The starting design was an 89-residue minibinder modelled against cytochrome c.

Target sequence: MLAIAVALSLGAGGRTPAAPSPRDRALLERGRMLVAYGSCNDCHTPGWRESDAFPAARWMTGTAIGFRGPWGTIYPTNVRLRFQQSTESDWLHEIATRAGHPPMKWTDLRALGLDDRRAIYRFIRSLGPAGAPAPRDVPPGREPATPYYDVNPQPAG

Starting design: MKPYPVTVDIAADGSATITAQLDEDTGYSMSLRIPAAAVPERLPRSLRGDGPTRSARRKTLELDLPDDPDERARLFFAALEAKLRRLDR

Modelled complex:
């Protein structure tokens, strides 16, 4: 008796509740492994190193602590929110074309095979939205209003 | 893992810098800069000084960090975040 309300939408949210295939489950687990092993959480997940078993529900929300270098101050984005606003196809295109700045190395993502790039998107998307947007980048020569790590280290004193 | 001292400097303008010497041979250090407006939210009261002089506002924070300089550098900012959260409770 859901037919009328669901008929307005064909696609992700309102689709027939089919169990994920073994291939779909394998792809999600592959994405989980790539995100955990690929060090994405080191920058994109506040508190990642608090315990050996940091729950995936808290992964990839970005941070309001910047990384300052010659390019200005950049912030690890909230990928959980970003993937609510972009498609898998957008993600694949971004990987193929984006130059970026350290410490985010888009060239490392380009080294992955296509299925691995899809796996990352699908895993993070499956977590749903969480957290708040990260601050916008601050150009060189401006002092950020947020805390930041200085990536151009100098002797103390 | 051993206790590793990290310096907390609070400037006259109220901003704070938390610095660790991560590799003694190369002189490599890393610091977290906290602007004055963010200090009440980000720096626990036990580390916030008051008073006008710079020397009265230097404190030491201990982090559990490995002996190996490369691992120490890798873990510094996560260990610091965890420590600051514990002190804030």
């Amino acid at each position: 008796m859901l037919a009328i309300a669901v008929a307005l939408s064909l696609g992700a949210g309102g689709r027939t509740p089919a169990a994920p295939s073994p291939r779909d489950r394998a792809l999600l687990e592959r994405g989980r492994m790539l995100v955990a092993y690929g060090s994405c959480n080191d920058c994109h997940t506040p508190g990642w190193r608090e315990s050996d078993a940091f729950p995936a529900a808290r992964w990839m929300t970005g941070t309001a602590i910047g990384f300052r270098g010659p390019w200005g101050t950049i912030y690890p984005t909230n990928v959980r929110l970003r993937f609510q606003q972009s498609t898998e196809s957008d993600w694949l295109h971004e990987i193929a074309t984006r130059a970026g700045h350290p410490p985010m190395k888009w060239t490392d993502l380009r080294a992955l095979g296509l299925d691995d790039r899809r796996a990352i998107y699908r895993f993070i998307r499956s977590l749903g939205p969480a957290g708040a947007p990260a601050p916008r980048d601050v150009p060189p020569g401006r002092e950020p209003a947020t805390p930041y790590y200085d990536v151009n280290p100098q002797p103390a004193g | 893992m051993k206790p590793y001292p990290v310096t907390v400097d609070i400037a006259a303008d109220g901003s704070a810098t938390i610095t660790a010497q991560l590799d003694e041979d190369t002189g490599y250090s890393m610091s977290l800069r906290i602007p004055a407006a963010a200090v009440p939210e980000r720096l626990p009261r036990s580390l916030r000084g008051d008073g006008p002089t710079r020397s009265a506002r230097r404190k030491t924070l201990e982090l559990d960090l490995p002996d190996d300089p490369d691992e120490r550098a890798r873990l510094f900012f996560a260990a610091l975040e965890a420590k600051l959260r514990r002190l804030d409770r």

The binder's third strand lay alongside a target strand, with backbone hydrogen bonds from binder Ser31 to target Asp150 and from binder Arg33 to target Tyr148. Binder Met30, Leu32, Phe76 and Phe77 surrounded target Tyr149, while Leu32, Ile34, Ala38 and Arg42 rested against target Pro147. The binder's second helix also reached a target loop, where its Glu81 hydrogen-bonded to the backbone of Gly47 and its Arg85 formed a salt bridge with Glu50. All structures and effects described here are predictions of a structural model, plausible but unverified by measurement.

## Step 1: P35T and R85K

Our calculations indicated that P35T with R85K strongly disfavored complex formation. Binder Pro35, in a loop, had packed against target Ala145 and Thr146, and Arg85 had paired with target Glu50. The variant could not be placed reliably. A looser loop or the shorter reach of lysine may have been responsible.

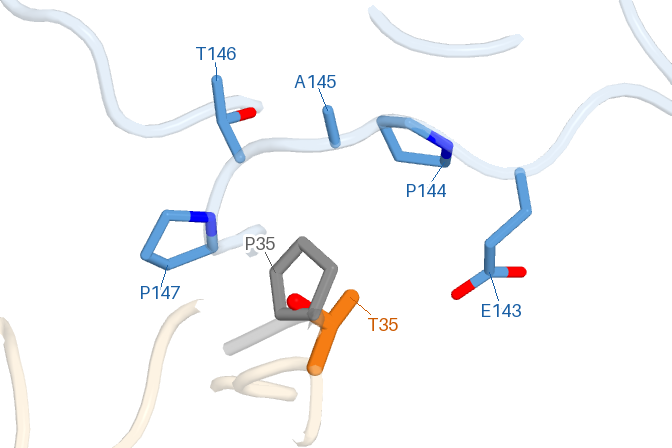
P35T beside target Ala145, Thr146 and Pro147, with the old side chain gray, the new one orange and target residues blue. Throughout, dashed lines are the polar contacts of just the one model drawn; the description keeps to bonds found in a majority of the models.

## Step 2: L32W and R42M

Predicted affinity for the L32W/R42M variant fell steeply. Binder Leu32 had fitted against target Pro147, Tyr148 and Tyr149, and Arg42, in the first helix, against Pro147. No convincing complex emerged. Tryptophan may have crowded the paired strands, although R42M could have contributed.

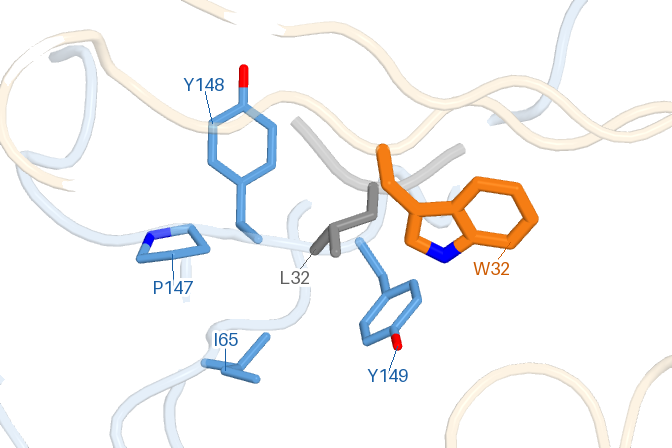
L32W, laid onto the earlier design's pose, near target Ile65, Pro147, Tyr148 and Tyr149.

## Step 3: R42V

As for R42V, the binder ended up with better predicted binding. Valine only grazed target Pro147, which also lost its packing with binder Leu32 and Ile34, while binder Phe77 gained target Pro103. The contacts offered no clear explanation, though a smaller side chain may have let the binder settle differently. This became the best design so far.

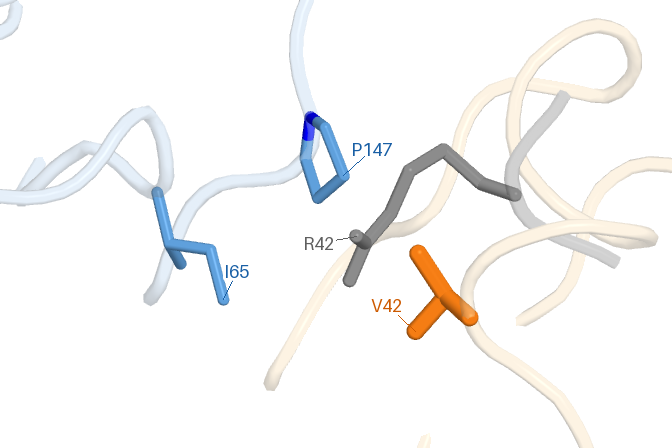
R42V near target Ile65 and Pro147.

## Step 4: R86E

For R86E, the computed verdict was an impaired binder. Arg86, in the binder's second helix, had brushed target Arg49, and glutamate made no lasting contact. Reversing the charge thus created no salt bridge, and the contacts left the decline unexplained.

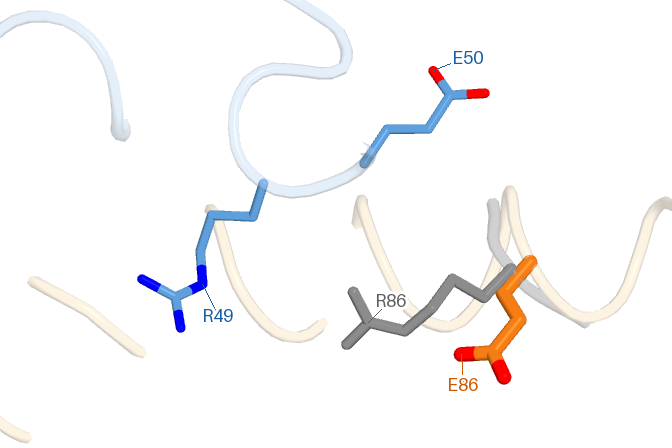
R86E near target Arg49 and Glu50.

## Step 5: S31W and E81L

What S31W and E81L did was greatly reduce predicted binding. Binder Ser31 had paired with target Asp150, and Glu81 had packed on target Pro46 and hydrogen-bonded to Gly47. The variant's position was uncertain. Leucine cannot make a side-chain hydrogen bond, and tryptophan may have obstructed strand pairing.

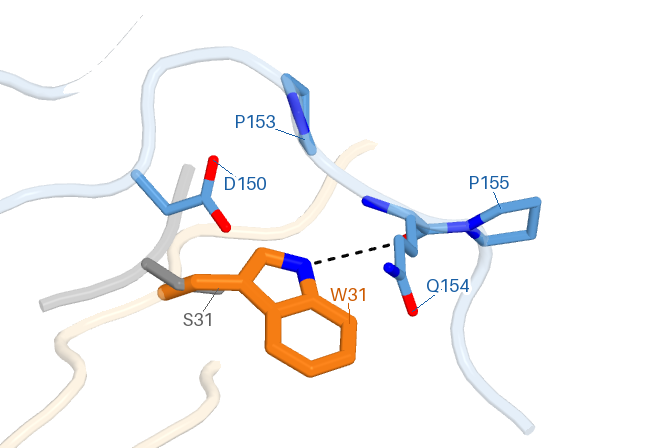
S31W near target Asp150, Pro153, Gln154 and Pro155.

## Step 6: L80V and R89E

When L80V and R89E were made, predicted recognition deteriorated sharply. Binder Leu80 had packed on target Tyr149, which the shorter valine scarcely reached, and position 89 had no stable contact with either side chain. Binder Pro35 and Phe77 also lost packing. Poorer coverage of Tyr149 was a plausible cause, but the charge reversal could not be excluded.

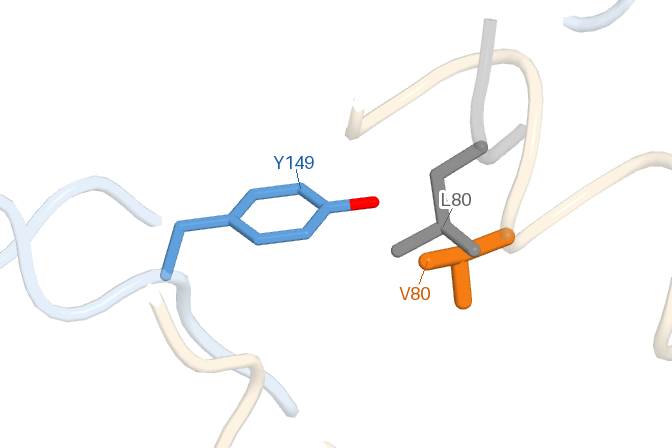
L80V beside target Tyr149.

## Step 7: L32M

The calculations indicated that L32M disfavored complex formation. Binder Leu32 had packed on target Tyr148 and Tyr149; methionine kept Tyr149 but exchanged Tyr148 for Ile65 and Pro147. Binder Arg74 also approached the like-charged target Lys105. Branched leucine probably fitted this site better than the longer, more flexible methionine.

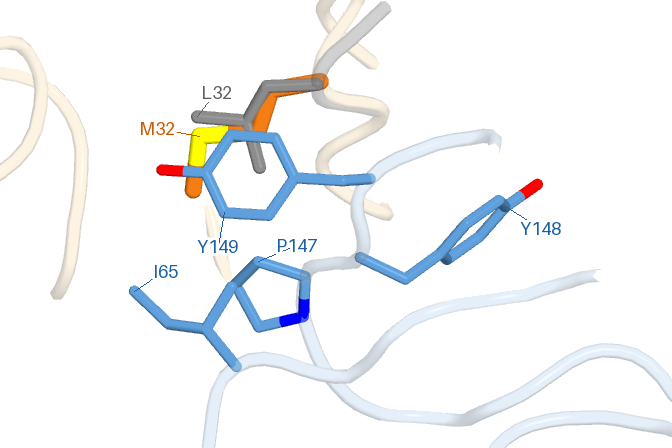
L32M among target Ile65, Pro147, Tyr148 and Tyr149.

## Step 8: G27A and A78Q

Predicted affinity for the G27A/A78Q variant went down. Binder position 27 remained only lightly in contact. In the second helix, Ala78 had packed on target Asp42 and Arg49; glutamine added Trp48 and hydrogen bonds to the backbone of Asn41, Asp42 and Thr45. However, binder Glu81 lost its bond to target Gly47, and the new bonds may not have repaid the cost of burying an amide.

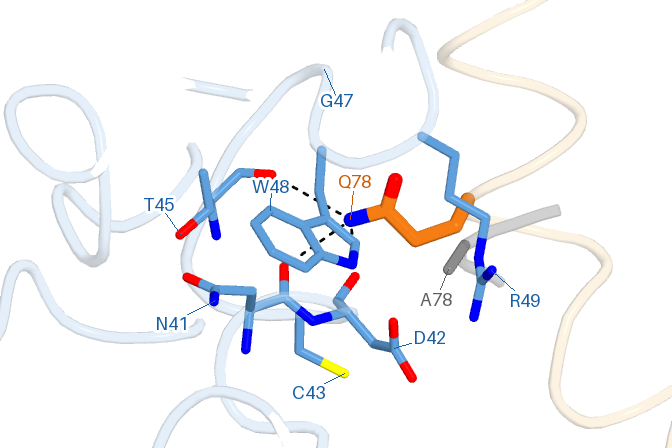
A78Q among target Asn41, Asp42, Thr45, Trp48 and Arg49.

## Step 9: G27N and P35M

As for G27N with P35M, the binder ended up far weaker in the prediction. Its Gly27 had skimmed target Pro153 and Gln154, and Pro35 had packed on Thr146 and Pro147. No dependable binding arrangement was found. Together with step 1, this suggested a need for proline's rigid ring, although neither step isolated it.

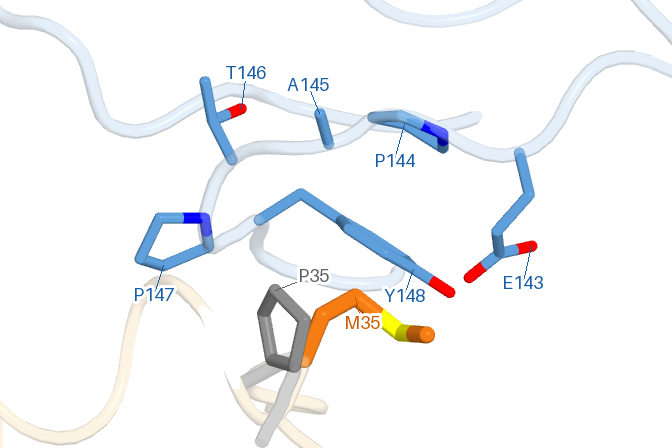
P35M, laid onto the earlier design's pose, near target Ala145, Thr146 and Pro147.

## Step 10: S31Y and L32W

For S31Y with L32W, the modelled verdict was a severely impaired binder. The original residues had held target Asp150, Tyr148 and Tyr149, and the variant had no well-defined placement. Two large aromatics may have kept the strands too far apart to pair.

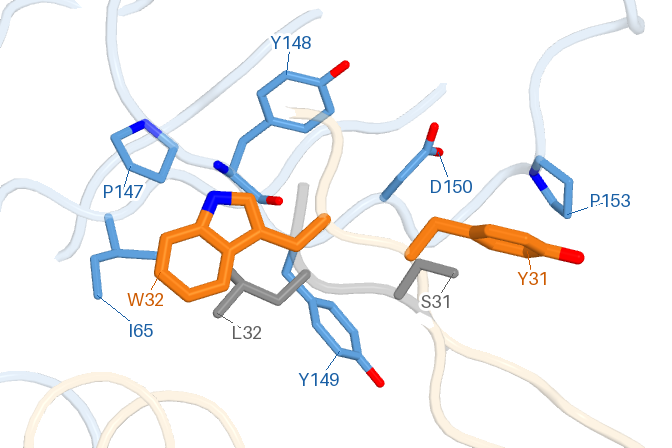
L32W and S31Y near target Pro147, Tyr148, Tyr149 and Asp150.

## Step 11: S29Y and A78N

The effect of S29Y and A78N was to reduce predicted binding. The faint contact at binder position 29 shifted from target Asn152 and Pro153 to Gln154. Asn78 retained target Asp42 and Arg49, added Trp48, and hydrogen-bonded to the backbone of Asn41 and Asp42. An amide here had again accompanied a decline, despite its added bonds.

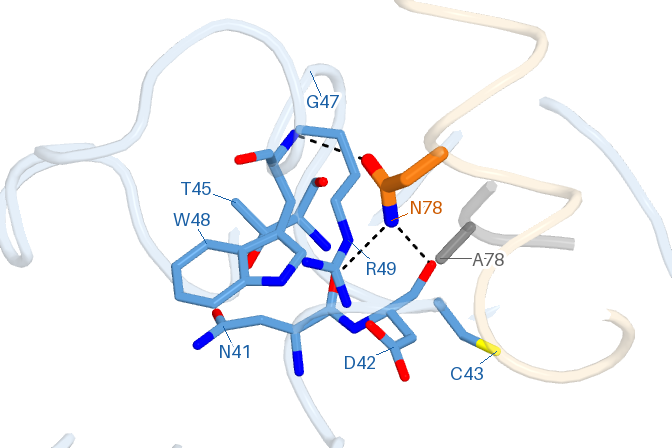
A78N among target Asn41, Asp42, Trp48 and Arg49.

## Step 12: I34R and F77Y

With I34R and F77Y in place, predicted recognition deteriorated greatly. Binder Ile34 had just reached target Pro147, while Phe77 had packed on Phe67, Pro103 and Tyr149. The model could not settle on a complex. Both mutations brought polar groups to nonpolar surroundings, and either may have been costly.

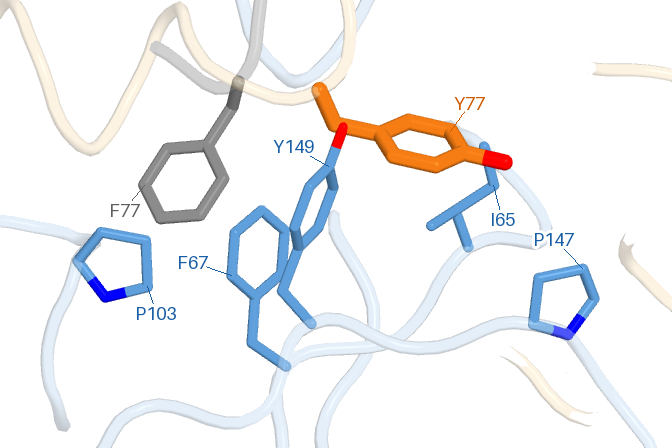
F77Y, laid onto the earlier design's pose, near target Phe67, Pro103 and Tyr149.

## Step 13: G27E and L32V

Our calculations indicated that G27E with L32V strongly disfavored complex formation. Binder Gly27 had been peripheral, whereas Leu32 had lain against target Tyr148 and Tyr149. No trustworthy placement resulted. Valine may have been too short, but losing glycine's backbone freedom could also have mattered.

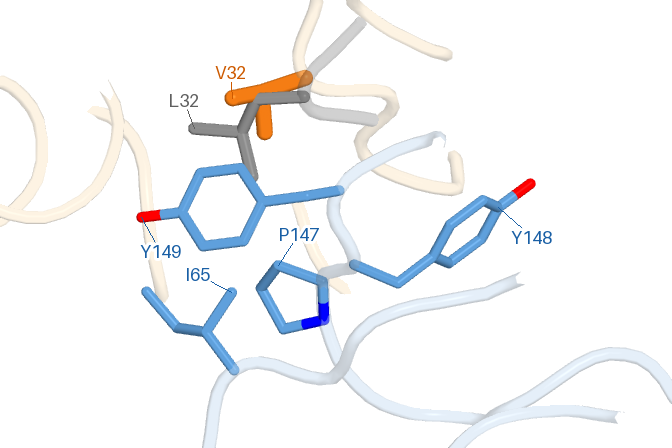
L32V near target Ile65, Pro147, Tyr148 and Tyr149.

## Step 14: Y28L and A78I

Predicted affinity for the Y28L/A78I variant went up. Binder Tyr28 had packed on target Asn152 and Pro153, which leucine touched only lightly. Ile78 kept alanine's partners, target Asp42 and Arg49, and perhaps covered their aliphatic portions more fully, though the contacts did not establish this. Both mutations were carried forward.

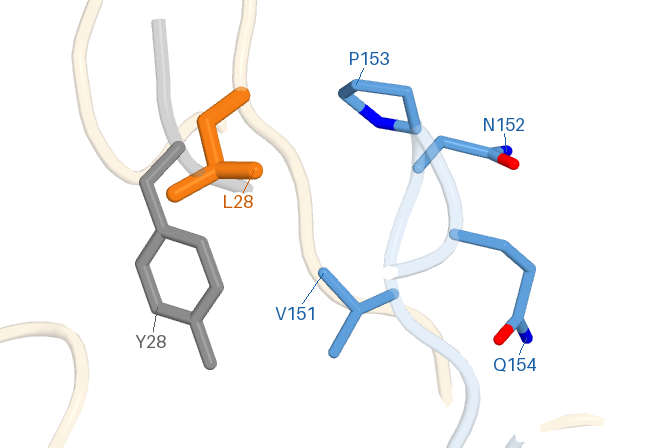
Y28L beside target Val151, Asn152, Pro153 and Gln154.

## Step 15: F77P and I78V

As for F77P with I78V, the binder ended up with stronger predicted binding. Pro77 gave up target Cys43 but kept Phe67, Tyr149 and the backbone hydrogen bond to Tyr149; Val78 retained target Asp42 and Arg49. Binder Met30 and Leu80 gained packing on Tyr149, and binder Arg74 formed a salt bridge with Asp42. The smaller side chains may have let the helix sit closer. This became the best design so far.

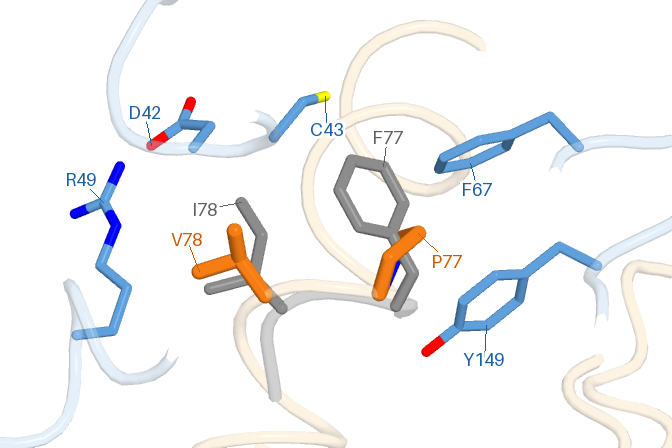
F77P and I78V among target Asp42, Cys43, Arg49, Phe67 and Tyr149.

## Step 16: E24D and L28Y

For E24D with L28Y, the computed verdict was a roughly equivalent binder. Neither acid at binder loop position 24 held the target. Tyr28 added target Asn152 to leucine's contacts with Val151 and Pro153, while Pro77 lost its hydrogen bond. Position 28 appeared to tolerate either residue, and the mutations were not kept.

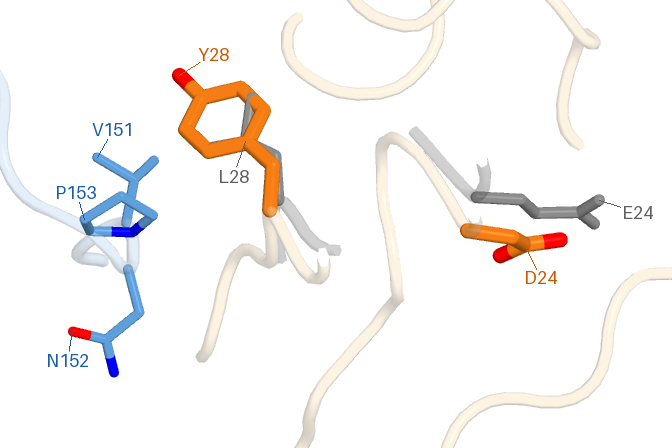
L28Y and E24D, shown with target Val151, Asn152 and Pro153.

## What the predictions favored

The best design came from step 15 and carried Y28L, R42V, F77P and A78V. It was predicted to bind far better than the start, with a confidently modelled interface.

Final design: MKPYPVTVDIAADGSATITAQLDEDTGLSMSLRIPAAAVPEVLPRSLRGDGPTRSARRKTLELDLPDDPDERARLFPVALEAKLRRLDR

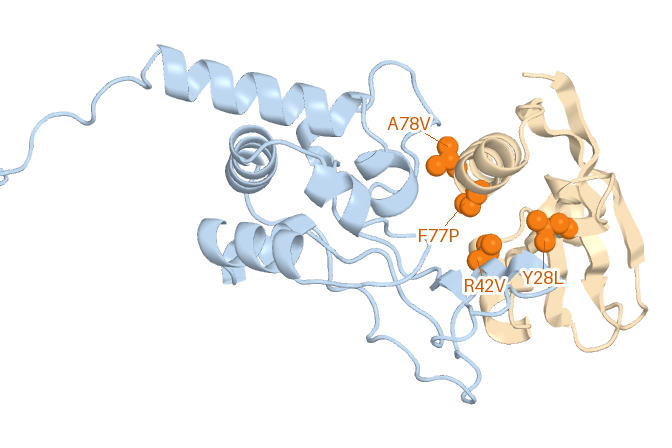
The final complex, with the target pale blue, the binder pale orange and the side chains that differ from the start as orange spheres.

The predictions favored a binder strand paired through the backbone of Ser29, Ser31 and Arg33 with target Asn152, Asp150 and Tyr148. Target Tyr149 was best enclosed by nonpolar side chains: binder Met30, Leu32, Phe76, Pro77 and Leu80. Leucine outperformed methionine at position 32, valine outperformed arginine at 42, and Pro35 remained against target Thr146 and Pro147. Compact, nonpolar residues appeared to suit positions 77 and 78. Around this core, binder Glu81 bonded to target Gly47, and binder Arg33, Arg74 and Arg89 formed salt bridges with target Asp150, Asp42 and Glu50, respectively.

The predictions argued against glutamate at binder position 86 and, with less certainty because the mutations came in pairs, against bulky aromatics at 31 and 32, amides at 78, shortening Leu80, and replacing Gly27 or Pro35.